Designing an antibody against a Sphingomonas YdhG-like protein

How does an antibody grip a surface where acids, bases and hydrophobic side chains sit side by side? This site on a YdhG-like domain-containing protein from an unclassified Sphingomonas posed that problem: a charge that attracts one residue can repel its neighbor, and burying polar groups costs them their water.

Target sequence: MSEADWRDAVIERVRQLIRAADPAVVETVKWKKPSNPAGVPVWERGGILCTGETYKDKVKLTFAQGAALPDPAGLFNASLDAGTRRAIDLREGDALDEQAFATLIRAAVAQNLASGAA

Starting antibody Fv: VH: EVQLVESGGGLVQPGGSLRLSCAASGFTLSDYIIHWVRQAPGKGLEWVAYIYTSSRLTSYADSVKGRFTISADTSKNTAYLQMNSLRAEDTAVYYCARGEASYGGYSGNYFDYWGQGTLVTVSS VL: DIQMTQSPSSLSASVGDRVTITCRASQSIGNNLAWYQQKPGKAPKLLIYSASTLQSGVPSRFSGSRSGTDFTLTISSLQPEDFATYYCQQMTLSFRLTFGQGTKVEIK

The two are predicted to dock like this:
């Protein structure tokens, strides 16, 4: 077994944290293309919660309605000027406040379910 | 009863090779992340490598990368550390420890069980 | 990777004393910190995980706390069996580990 890419390990940890925060969240893969045949993991409940894009030097977690979410721990560090989106850029060797992240995921679920209620 | 038992340590000359085993009982090895941590005599703990078989993930400390290979045989519920091109600074007690793979919150951030360790001495 | 700076490197205290040991992380790790006790000739033993949660079977005189990137292990009333070396530990998002340098606690 060869040494795994650190970005794959980050995505696996994020998957674990999202599943623990809300087991009803569904992971799908979107935007497969020849330059990225594996596609992008997308986490959904009542719509898209966030996506996990892999770049050369980072993993970017983009929250579709991030601007509407409380973030008292200051997890968002990218897309801060965007109208609706916010992002978390994670670089090699980074840690994350995992309890705060779980809380953010639950807030994103609540936001989606409230806006999609029918 | 959860147990981890290391074996395979011993005296080896510089440049030599040795394979350590970490036999797990009381749990299924592939449900957990298995780490090797070493401790040189009189020194602190140093992480060496991990294997997370269910996700096909491995990683190594910079000090051992290219010389050590971690693997597992899930049918034997055992992890291995193949150590090649050994140096005097690799002399240590080598522990294996488990971290939760099936994460229910924050449990994968720590080691609830450790083996008793196996001594590797690299000396001419 | 994240560096854990542990202090002091050693200390001496009397039975009954309150002992504090600190670790500082080089960046925010949330509550993602564990404390271990290691007695001579033995494997490390988990004391505290998630910064402040006491592992089952660990005496209540042990506690952990966090202030930002500073973490504290406290022994409220030191006992003779608490002679040991203590380590803090964190894990990155890629499952890589860092330990503090250790604190040796000696009983007077």
């Amino acid at each position: 077994m060869s040494e795994a890419d650190w970005r794959d390990a980050v995505i696996e940890r994020v998957r674990q944290l999202i599943r623990a925060a809300d087991p009803a969240v569904v992971e799908t893969v979107k935007w497969k293309k020849p330059s990225n045949p594996a596609g992008v993991p997308v986490w959904e409940r009542g719509g898209i919660l966030c996506t996990g894009e892999t770049y050369k030097d980072k993993v970017k977690l983009t929250f579709a309605q991030g601007a509407a979410l409380p973030d008292p721990a200051g997890l968002f560090n990218a897309s801060l000027d965007a109208g609706t989106r916010r992002a978390i850029d994670l670089r090699e060797g980074d840690a994350l406040d995992e309890q705060a992240f779980a809380t953010l995921i639950r807030a994103a679920v609540a936001q989606n379910l409230a806006s999609g209620a029918a | 009863e959860v147990q981890l038992v290391e074996s395979g340590g011993g005296l080896v000359q510089p440049g030599g090779s040795l394979r350590l085993s970490c036999a797990a009982s009381g749990f299924t090895l592939s449900d957990y992340i298995i780490h090797w941590v070493r401790q040189a005599p009189g020194k602190g703990l140093e992480w060496v490598a991990y294997i997370y078989t269910s996700s096909r993930l491995t990683s190594y400390a910079d000090s051992v990368k290219g010389r050590f290979t971690i693997s597992a045989d899930t049918s034997k519920n055992t992890a291995y550390l193949q150590m090649n091109s050994l140096r005097a600074e690799d002399t240590a007690v080598y522990y294996c420890a488990r971290g939760e793979a099936s994460y229910g919150g924050y449990s994968g951030n720590y080691f609830d069980y450790w083996g008793q360790g196996t001594l590797v001495t690299v000396s001419s | 990777d994240i560096q854990m700076t542990q202090s002091p490197s050693s200390l001496s205290a009397s039975v009954g004393d309150r002992v504090t040991i600190t670790c500082r992380a080089s960046q925010s790790i949330g509550n993602n910190l564990a404390w271990y006790q290691q007695k001579p000739g033995k494997a490390p033993k988990l004391l505290i995980y998630s910064a402040s949660t006491l592992q089952s079977g660990v005496p209540s005189r042990f506690s952990g706390s966090r202030s930002g990137t500073d973490f504290t292990l406290t022994i409220s009333s030191l006992q003779p069996e608490d002679f040991a070396t203590y380590y803090c530990q964190q894990m990155t998002l890629s499952f890589r580990l860092t330990f503090g340098q250790g604190t040796k606690v000696e009983i007077k």

All structures and binding effects here were predicted by a model, not observed in experiments. Numbering runs sequentially along each chain. Antibody residues are labelled heavy or light, and the rest are the target's.

1. Heavy Y103, which grazed target R13, L17 and A20, was changed from Y to E. The predicted effect was strongly negative, and the antibody could not be placed reliably. With so little contact to lose, the added negative charge on an acid-rich site was a plausible cause.

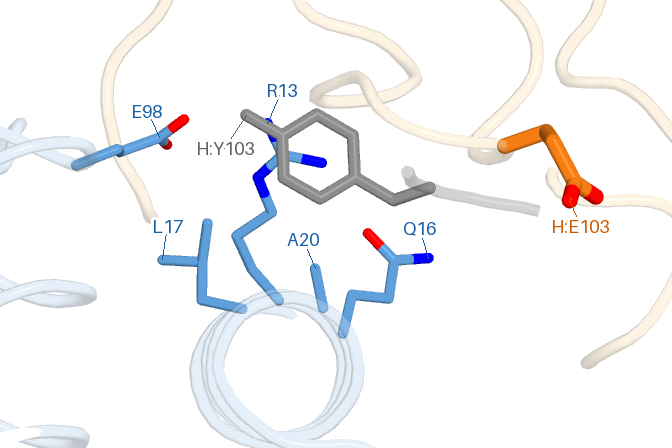
Heavy Y to E at position 103, overlaid on the earlier pose, with the old side chain gray, the new orange, and target R13, Q16, L17, A20 and E98 blue. Here and below, any dashes link polar atoms that lie close in one sampled model; the discussion ignores those that don't recur across predictions.

2. The substitution was G to F at heavy position 99, where glycine had no stable target contact. The modelled interface improved, making this the best design so far. Phenylalanine made no stable contact either, while heavy A101 and Y106 lost theirs with target Q16 and Q99. The contacts did not explain the gain.

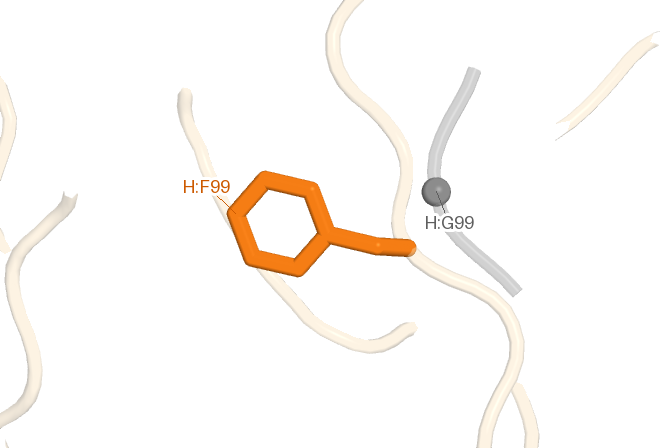
Heavy G to F at position 99, with no target residue nearby.

3. Heavy S55, which hydrogen-bonded to and rested against target E12, went from S to A. This was computed to be favorable and was kept. Alanine still lay against E12, though light N32 lost its bond to E98. Perhaps the hydroxyl's bond had not repaid the cost of shedding water.

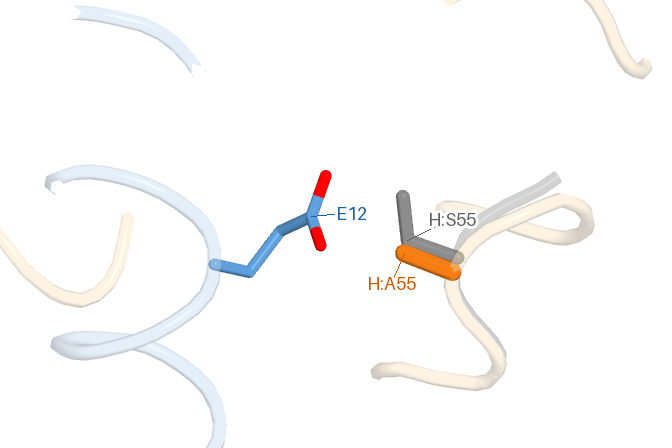
Heavy S to A at position 55, beside target E12.

4. Next came S to Y at heavy position 102, where serine had no consistent target partner. Predicted binding was essentially unchanged, so serine stayed. The larger ring found no lasting contact either.

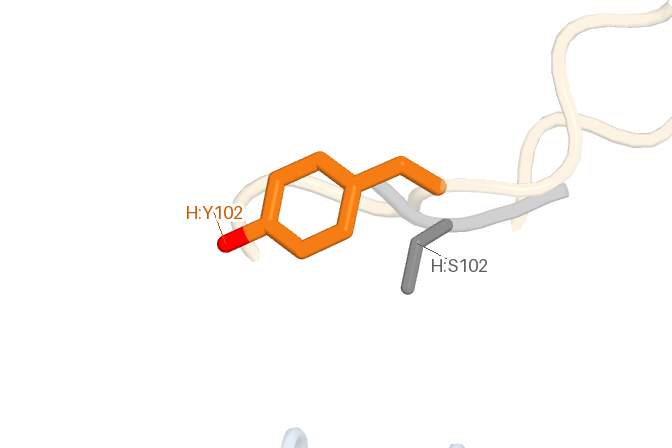
Heavy S to Y at position 102, with no target residue nearby.

5. Light T92, resting against target G93, went from T to A. The computed effect was neutral, and threonine remained. Alanine only brushed G93, D94 and A95, suggesting that threonine's packing contributed little.

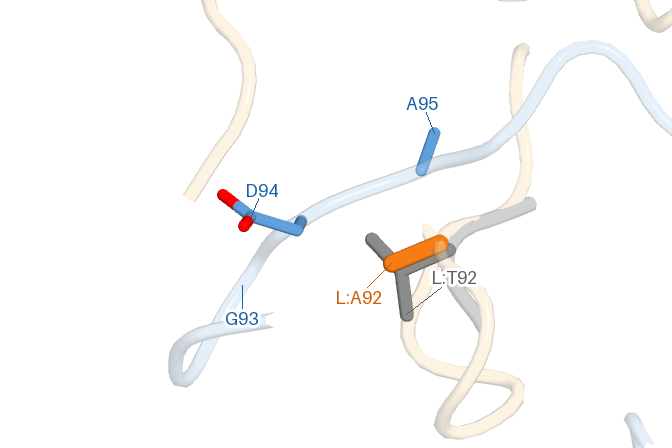
Light T to A at position 92, beside target G93, D94 and A95.

6. Heavy A55, lying against target E12, went from A to D. By the model, this mutant was far less likely to bind, and no dependable pose emerged. Two adjacent carboxylates probably repelled each other.

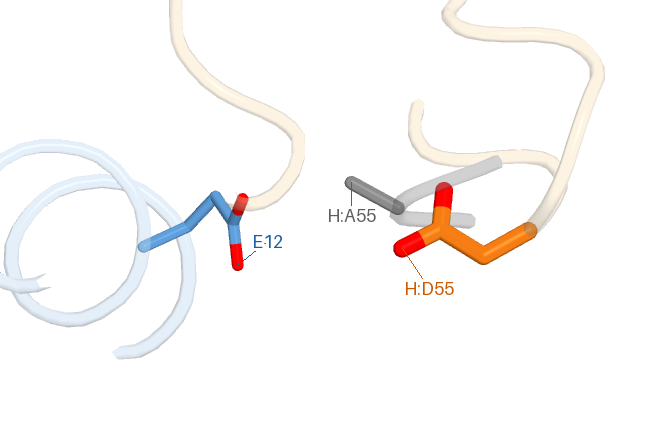
Heavy A to D at position 55, overlaid on the earlier pose beside target E12.

7. Three heavy substitutions came together: A to S at position 55, Y to G at 103 and Y to A at 106. Heavy A55 had touched E12, heavy Y106 had touched Q99, and heavy Y103 lacked a steady partner. The prediction hardly moved, and none was kept. Serine met E12 without a hydrogen bond, glycine stayed unengaged and alanine skimmed Q99. Neither ring seemed essential here, although opposing effects could have cancelled.

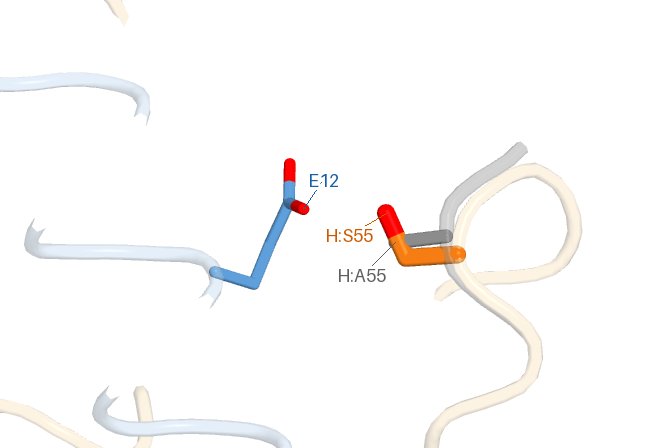
Heavy A to S at position 55, beside target E12.

8. Heavy N109, hydrogen-bonded to target R13 and E98, went from N to D. The substitution was expected to reduce affinity. Aspartate formed a salt bridge with R13 but sat near negatively charged E98, and light Q27 lost its bond to the A95 backbone. A neutral amide probably suited this oppositely charged pair better.

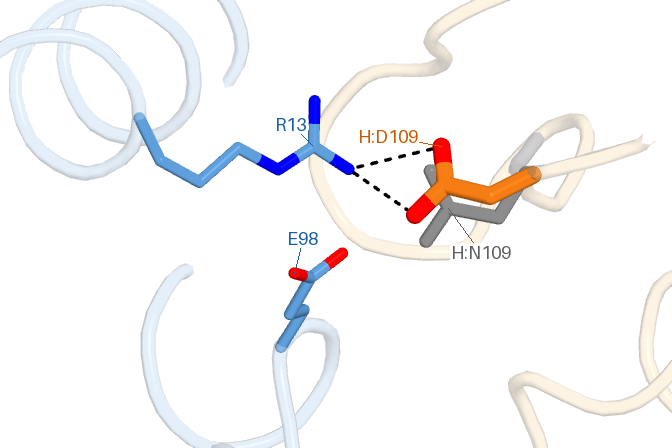
Heavy N to D at position 109, beside target R13 and E98.

9. This mutant combined R to Y at heavy position 56, L to P at light 93 and S to Y at light 94. The leucine had nestled among R13, L90, A95 and L96, pairing backbones with D94; the arginine had grazed A4, and the serine W6, A9 and V10. The set was computed to be highly unfavorable, with no reliable pose. Proline lacks a backbone NH and might have disrupted the pairing, but its effect was not isolated.

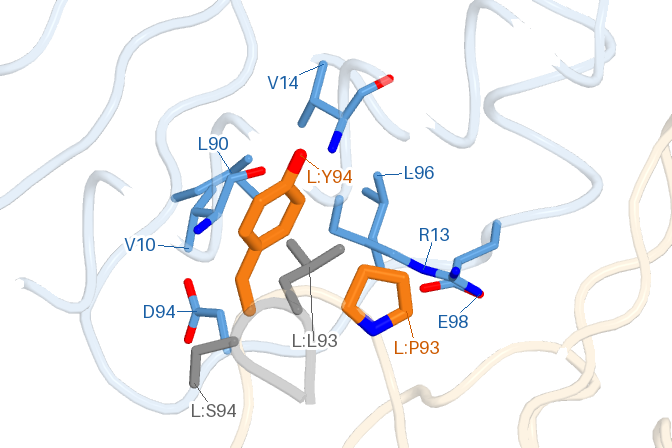
Light L to P at position 93 and S to Y at 94, overlaid on the earlier pose near target R13, L90, D94 and L96.

10. The substitutions were S to Y at heavy position 102, Y to R at heavy 103 and T to N at light 92. Only the threonine had held a steady contact, with G93. The predicted effect was positive, and all three were carried forward. Heavy Y102 lay against Q16, light N92 retained G93, and heavy R103 had no fixed partner. Heavy Y106 gained packing with E98 and A102 and a hydrogen bond to R106. Since heavy Y102 alone had been neutral, the combination may have resettled the loop.

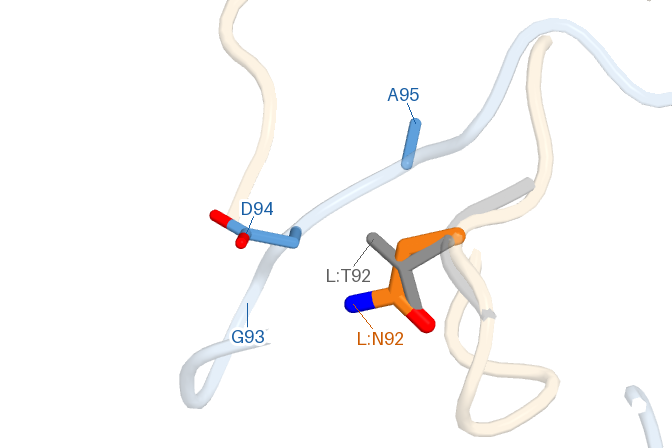
Light T to N at position 92, beside target G93, D94 and A95.

11. Y to F at heavy position 102 accompanied L to M at light 93 and S to Y at light 94. The old residues had engaged Q16, the patch around L90, and the W6 backbone, respectively. The modelled interface deteriorated sharply. Phenylalanine reached additional residues, methionine preserved most contacts, and tyrosine met W6, A9, V10, E92 and G93. However, the W6 hydrogen bond vanished, and heavy Y106 left E98 and Q99. Crowding by light Y94, shared with mutant 9, was one possible cause.

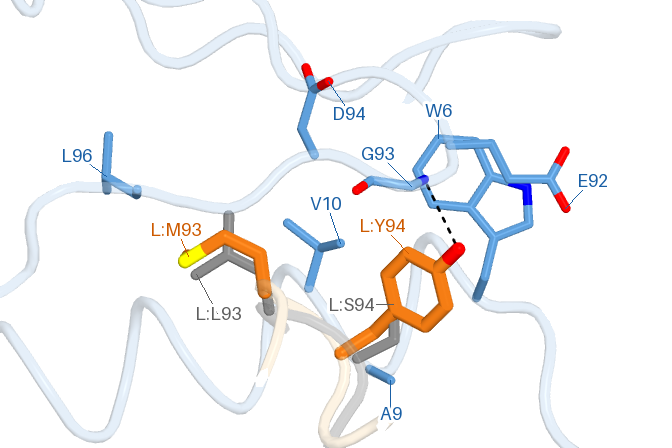
Light L to M at position 93 and S to Y at 94, near target W6, V10, G93 and D94.

12. Light F95, spread across target A9, E12, R13 and Q16, went from F to R. This was expected to reduce affinity greatly. Arginine hydrogen-bonded to Q16 but pressed its positive charge against R13, which lost contacts with heavy A101 and light M91. Repulsion and lost aromatic packing probably both mattered.

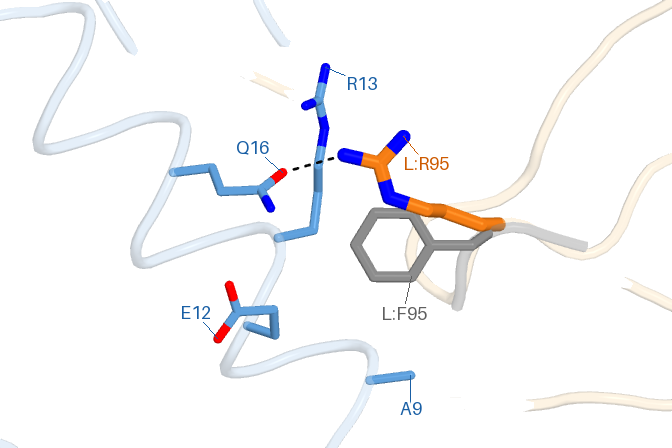
Light F to R at position 95, beside target A9, E12, R13 and Q16.

13. Heavy L57, seated against target A4, D8, A9 and E12, went from L to H. Binding became less likely, by the model. Histidine kept the same neighbors; elsewhere, heavy Y52 and S107 gained hydrogen bonds while heavy Y106 lost some packing. The polar ring may have fitted the alanines less well than leucine.

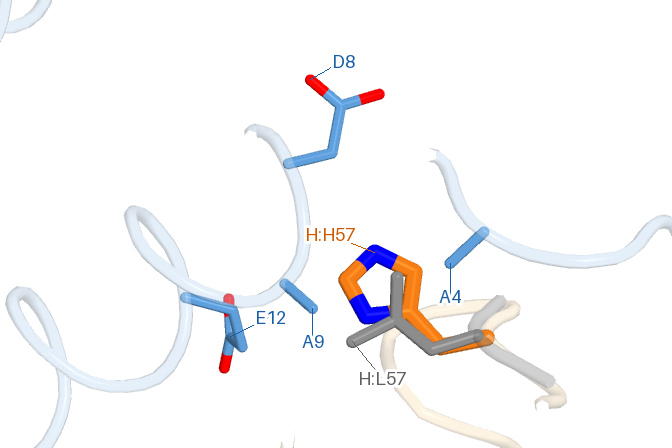
Heavy L to H at position 57, beside target A4, D8, A9 and E12.

14. The heavy chain received T to R at position 58, A to L at 101 and N to Y at 109. Threonine had hydrogen-bonded to the S2 and A4 backbones, alanine's backbone to R13, and asparagine to R13 and E98. Predicted affinity stayed about level, leaving the best design so far in place. Arginine kept the A4 bond and touched M1, while leucine merely brushed R13 and Q16. Tyrosine bonded to both R13 and E98, apparently filling asparagine's role.

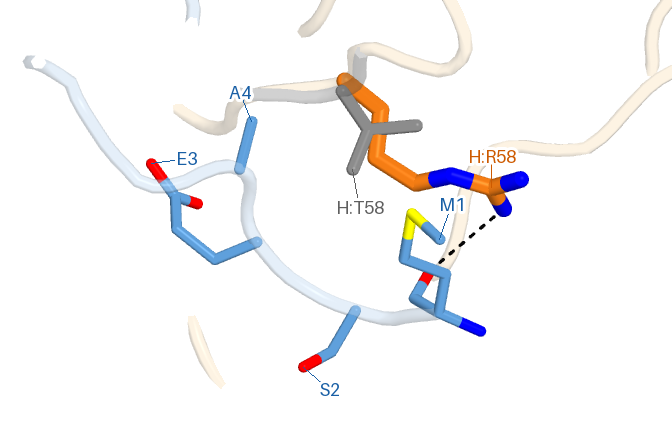
Heavy T to R at position 58, beside target M1, S2, E3 and A4.

15. G to L at heavy position 105 joined Y to H at heavy 106 and F to W at light 95. Glycine had lacked stable contacts, tyrosine had engaged L17, E98, Q99, A102 and R106, and phenylalanine had covered A9, E12, R13 and Q16. The computed result was very unfavorable. Leucine grazed A20, histidine bonded only to Q99, and tryptophan kept phenylalanine's neighbors. Lost tyrosine packing or tryptophan's bulk could have contributed.

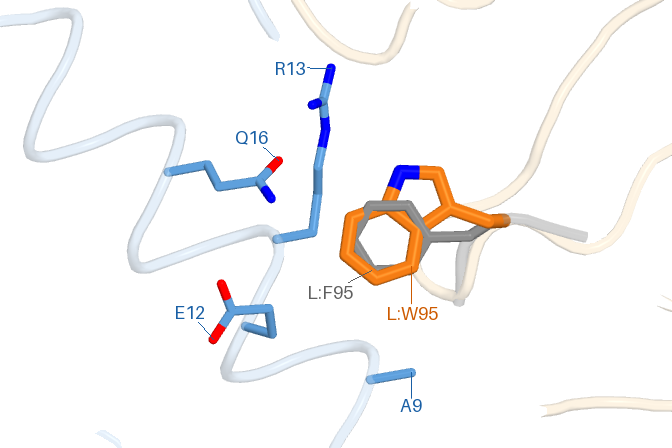
Light F to W at position 95, beside target A9, E12, R13 and Q16.

16. This mutant carried Y to T at heavy position 106, I to V at light 29 and G to E at light 30. Tyrosine had covered the patch around A102, isoleucine had touched A95, and glycine had skimmed D97. The modelled interface deteriorated severely, and the antibody shifted. Threonine lost steady contact, valine scarcely reached A95, and glutamate pressed against A95, L96 and D97. Reduced packing and repulsion from D97 plausibly acted together.

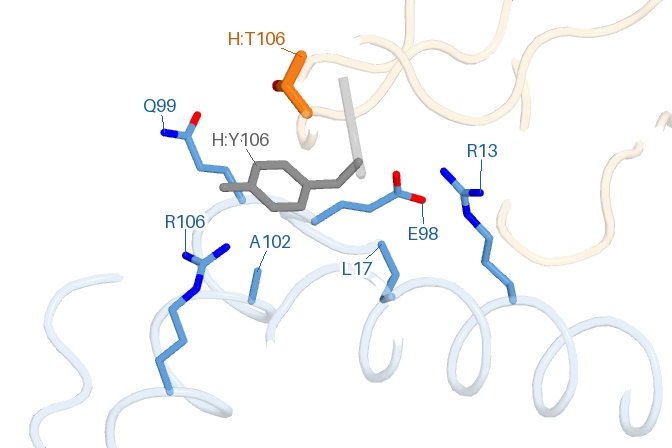
Heavy Y to T at position 106, with target L17, E98, Q99, A102 and R106.

17. The light chain received N to D at position 31, F to V at 95 and R to N at 96. The originals had supplied a hydrogen bond to Q99, packing around R13 and a salt bridge to E3. The predicted effect was strongly negative. The antibody adopted a different pose in which none of the new residues held the target, perhaps because several anchors had disappeared at once.

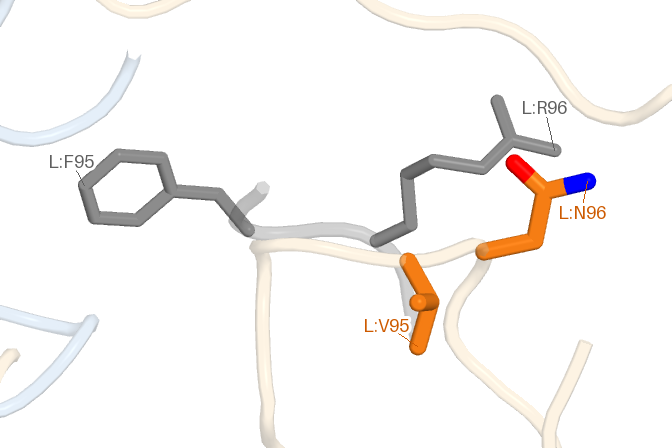
Light F to V at position 95 and R to N at 96, with the old antibody overlaid on the new pose and no target residue nearby.

Mutant 10 was the best overall and, by the model, far more likely to bind than the start. It carried heavy S to A at position 55, G to F at 99, S to Y at 102 and Y to R at 103, plus light T to N at 92.

Final sequence: VH: EVQLVESGGGLVQPGGSLRLSCAASGFTLSDYIIHWVRQAPGKGLEWVAYIYTSARLTSYADSVKGRFTISADTSKNTAYLQMNSLRAEDTAVYYCARFEAYRGGYSGNYFDYWGQGTLVTVSS VL: DIQMTQSPSSLSASVGDRVTITCRASQSIGNNLAWYQQKPGKAPKLLIYSASTLQSGVPSRFSGSRSGTDFTLTISSLQPEDFATYYCQQMNLSFRLTFGQGTKVEIK

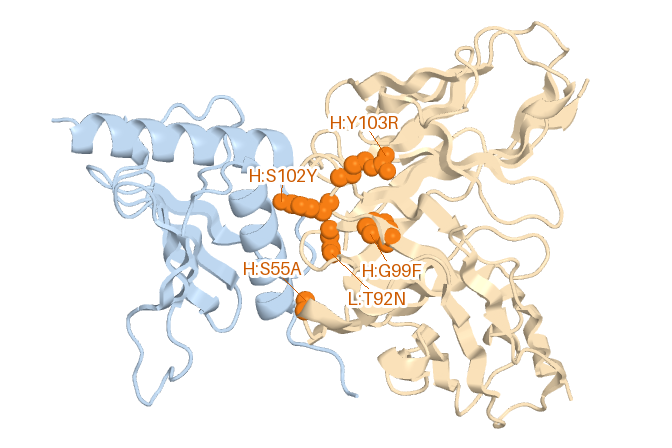
The final complex, with the target pale blue, the antibody pale orange and the substituted side chains as orange spheres.

For this target, the predictions favored hydrophobic packing alongside well-matched polar groups. Light F95 and heavy L57 covered the helix around A9 and E12, light L93 filled the patch by L90 while pairing backbones with D94, and heavy Y106 laid its ring near A102. Heavy T58 held the target's N-terminal backbone, and heavy K65 and light R96 formed salt bridges with E3.

The model preferred a small uncharged residue at heavy 55, a neutral hydrogen-bonding group at heavy 109 and, for unclear reasons, phenylalanine over glycine at heavy 99. It disfavored acids at heavy 55, 103 and 109, arginine at light 95 and histidine at heavy 57. Combined substitutions suggested, less firmly, keeping light 94 small and avoiding an acid beside target D97.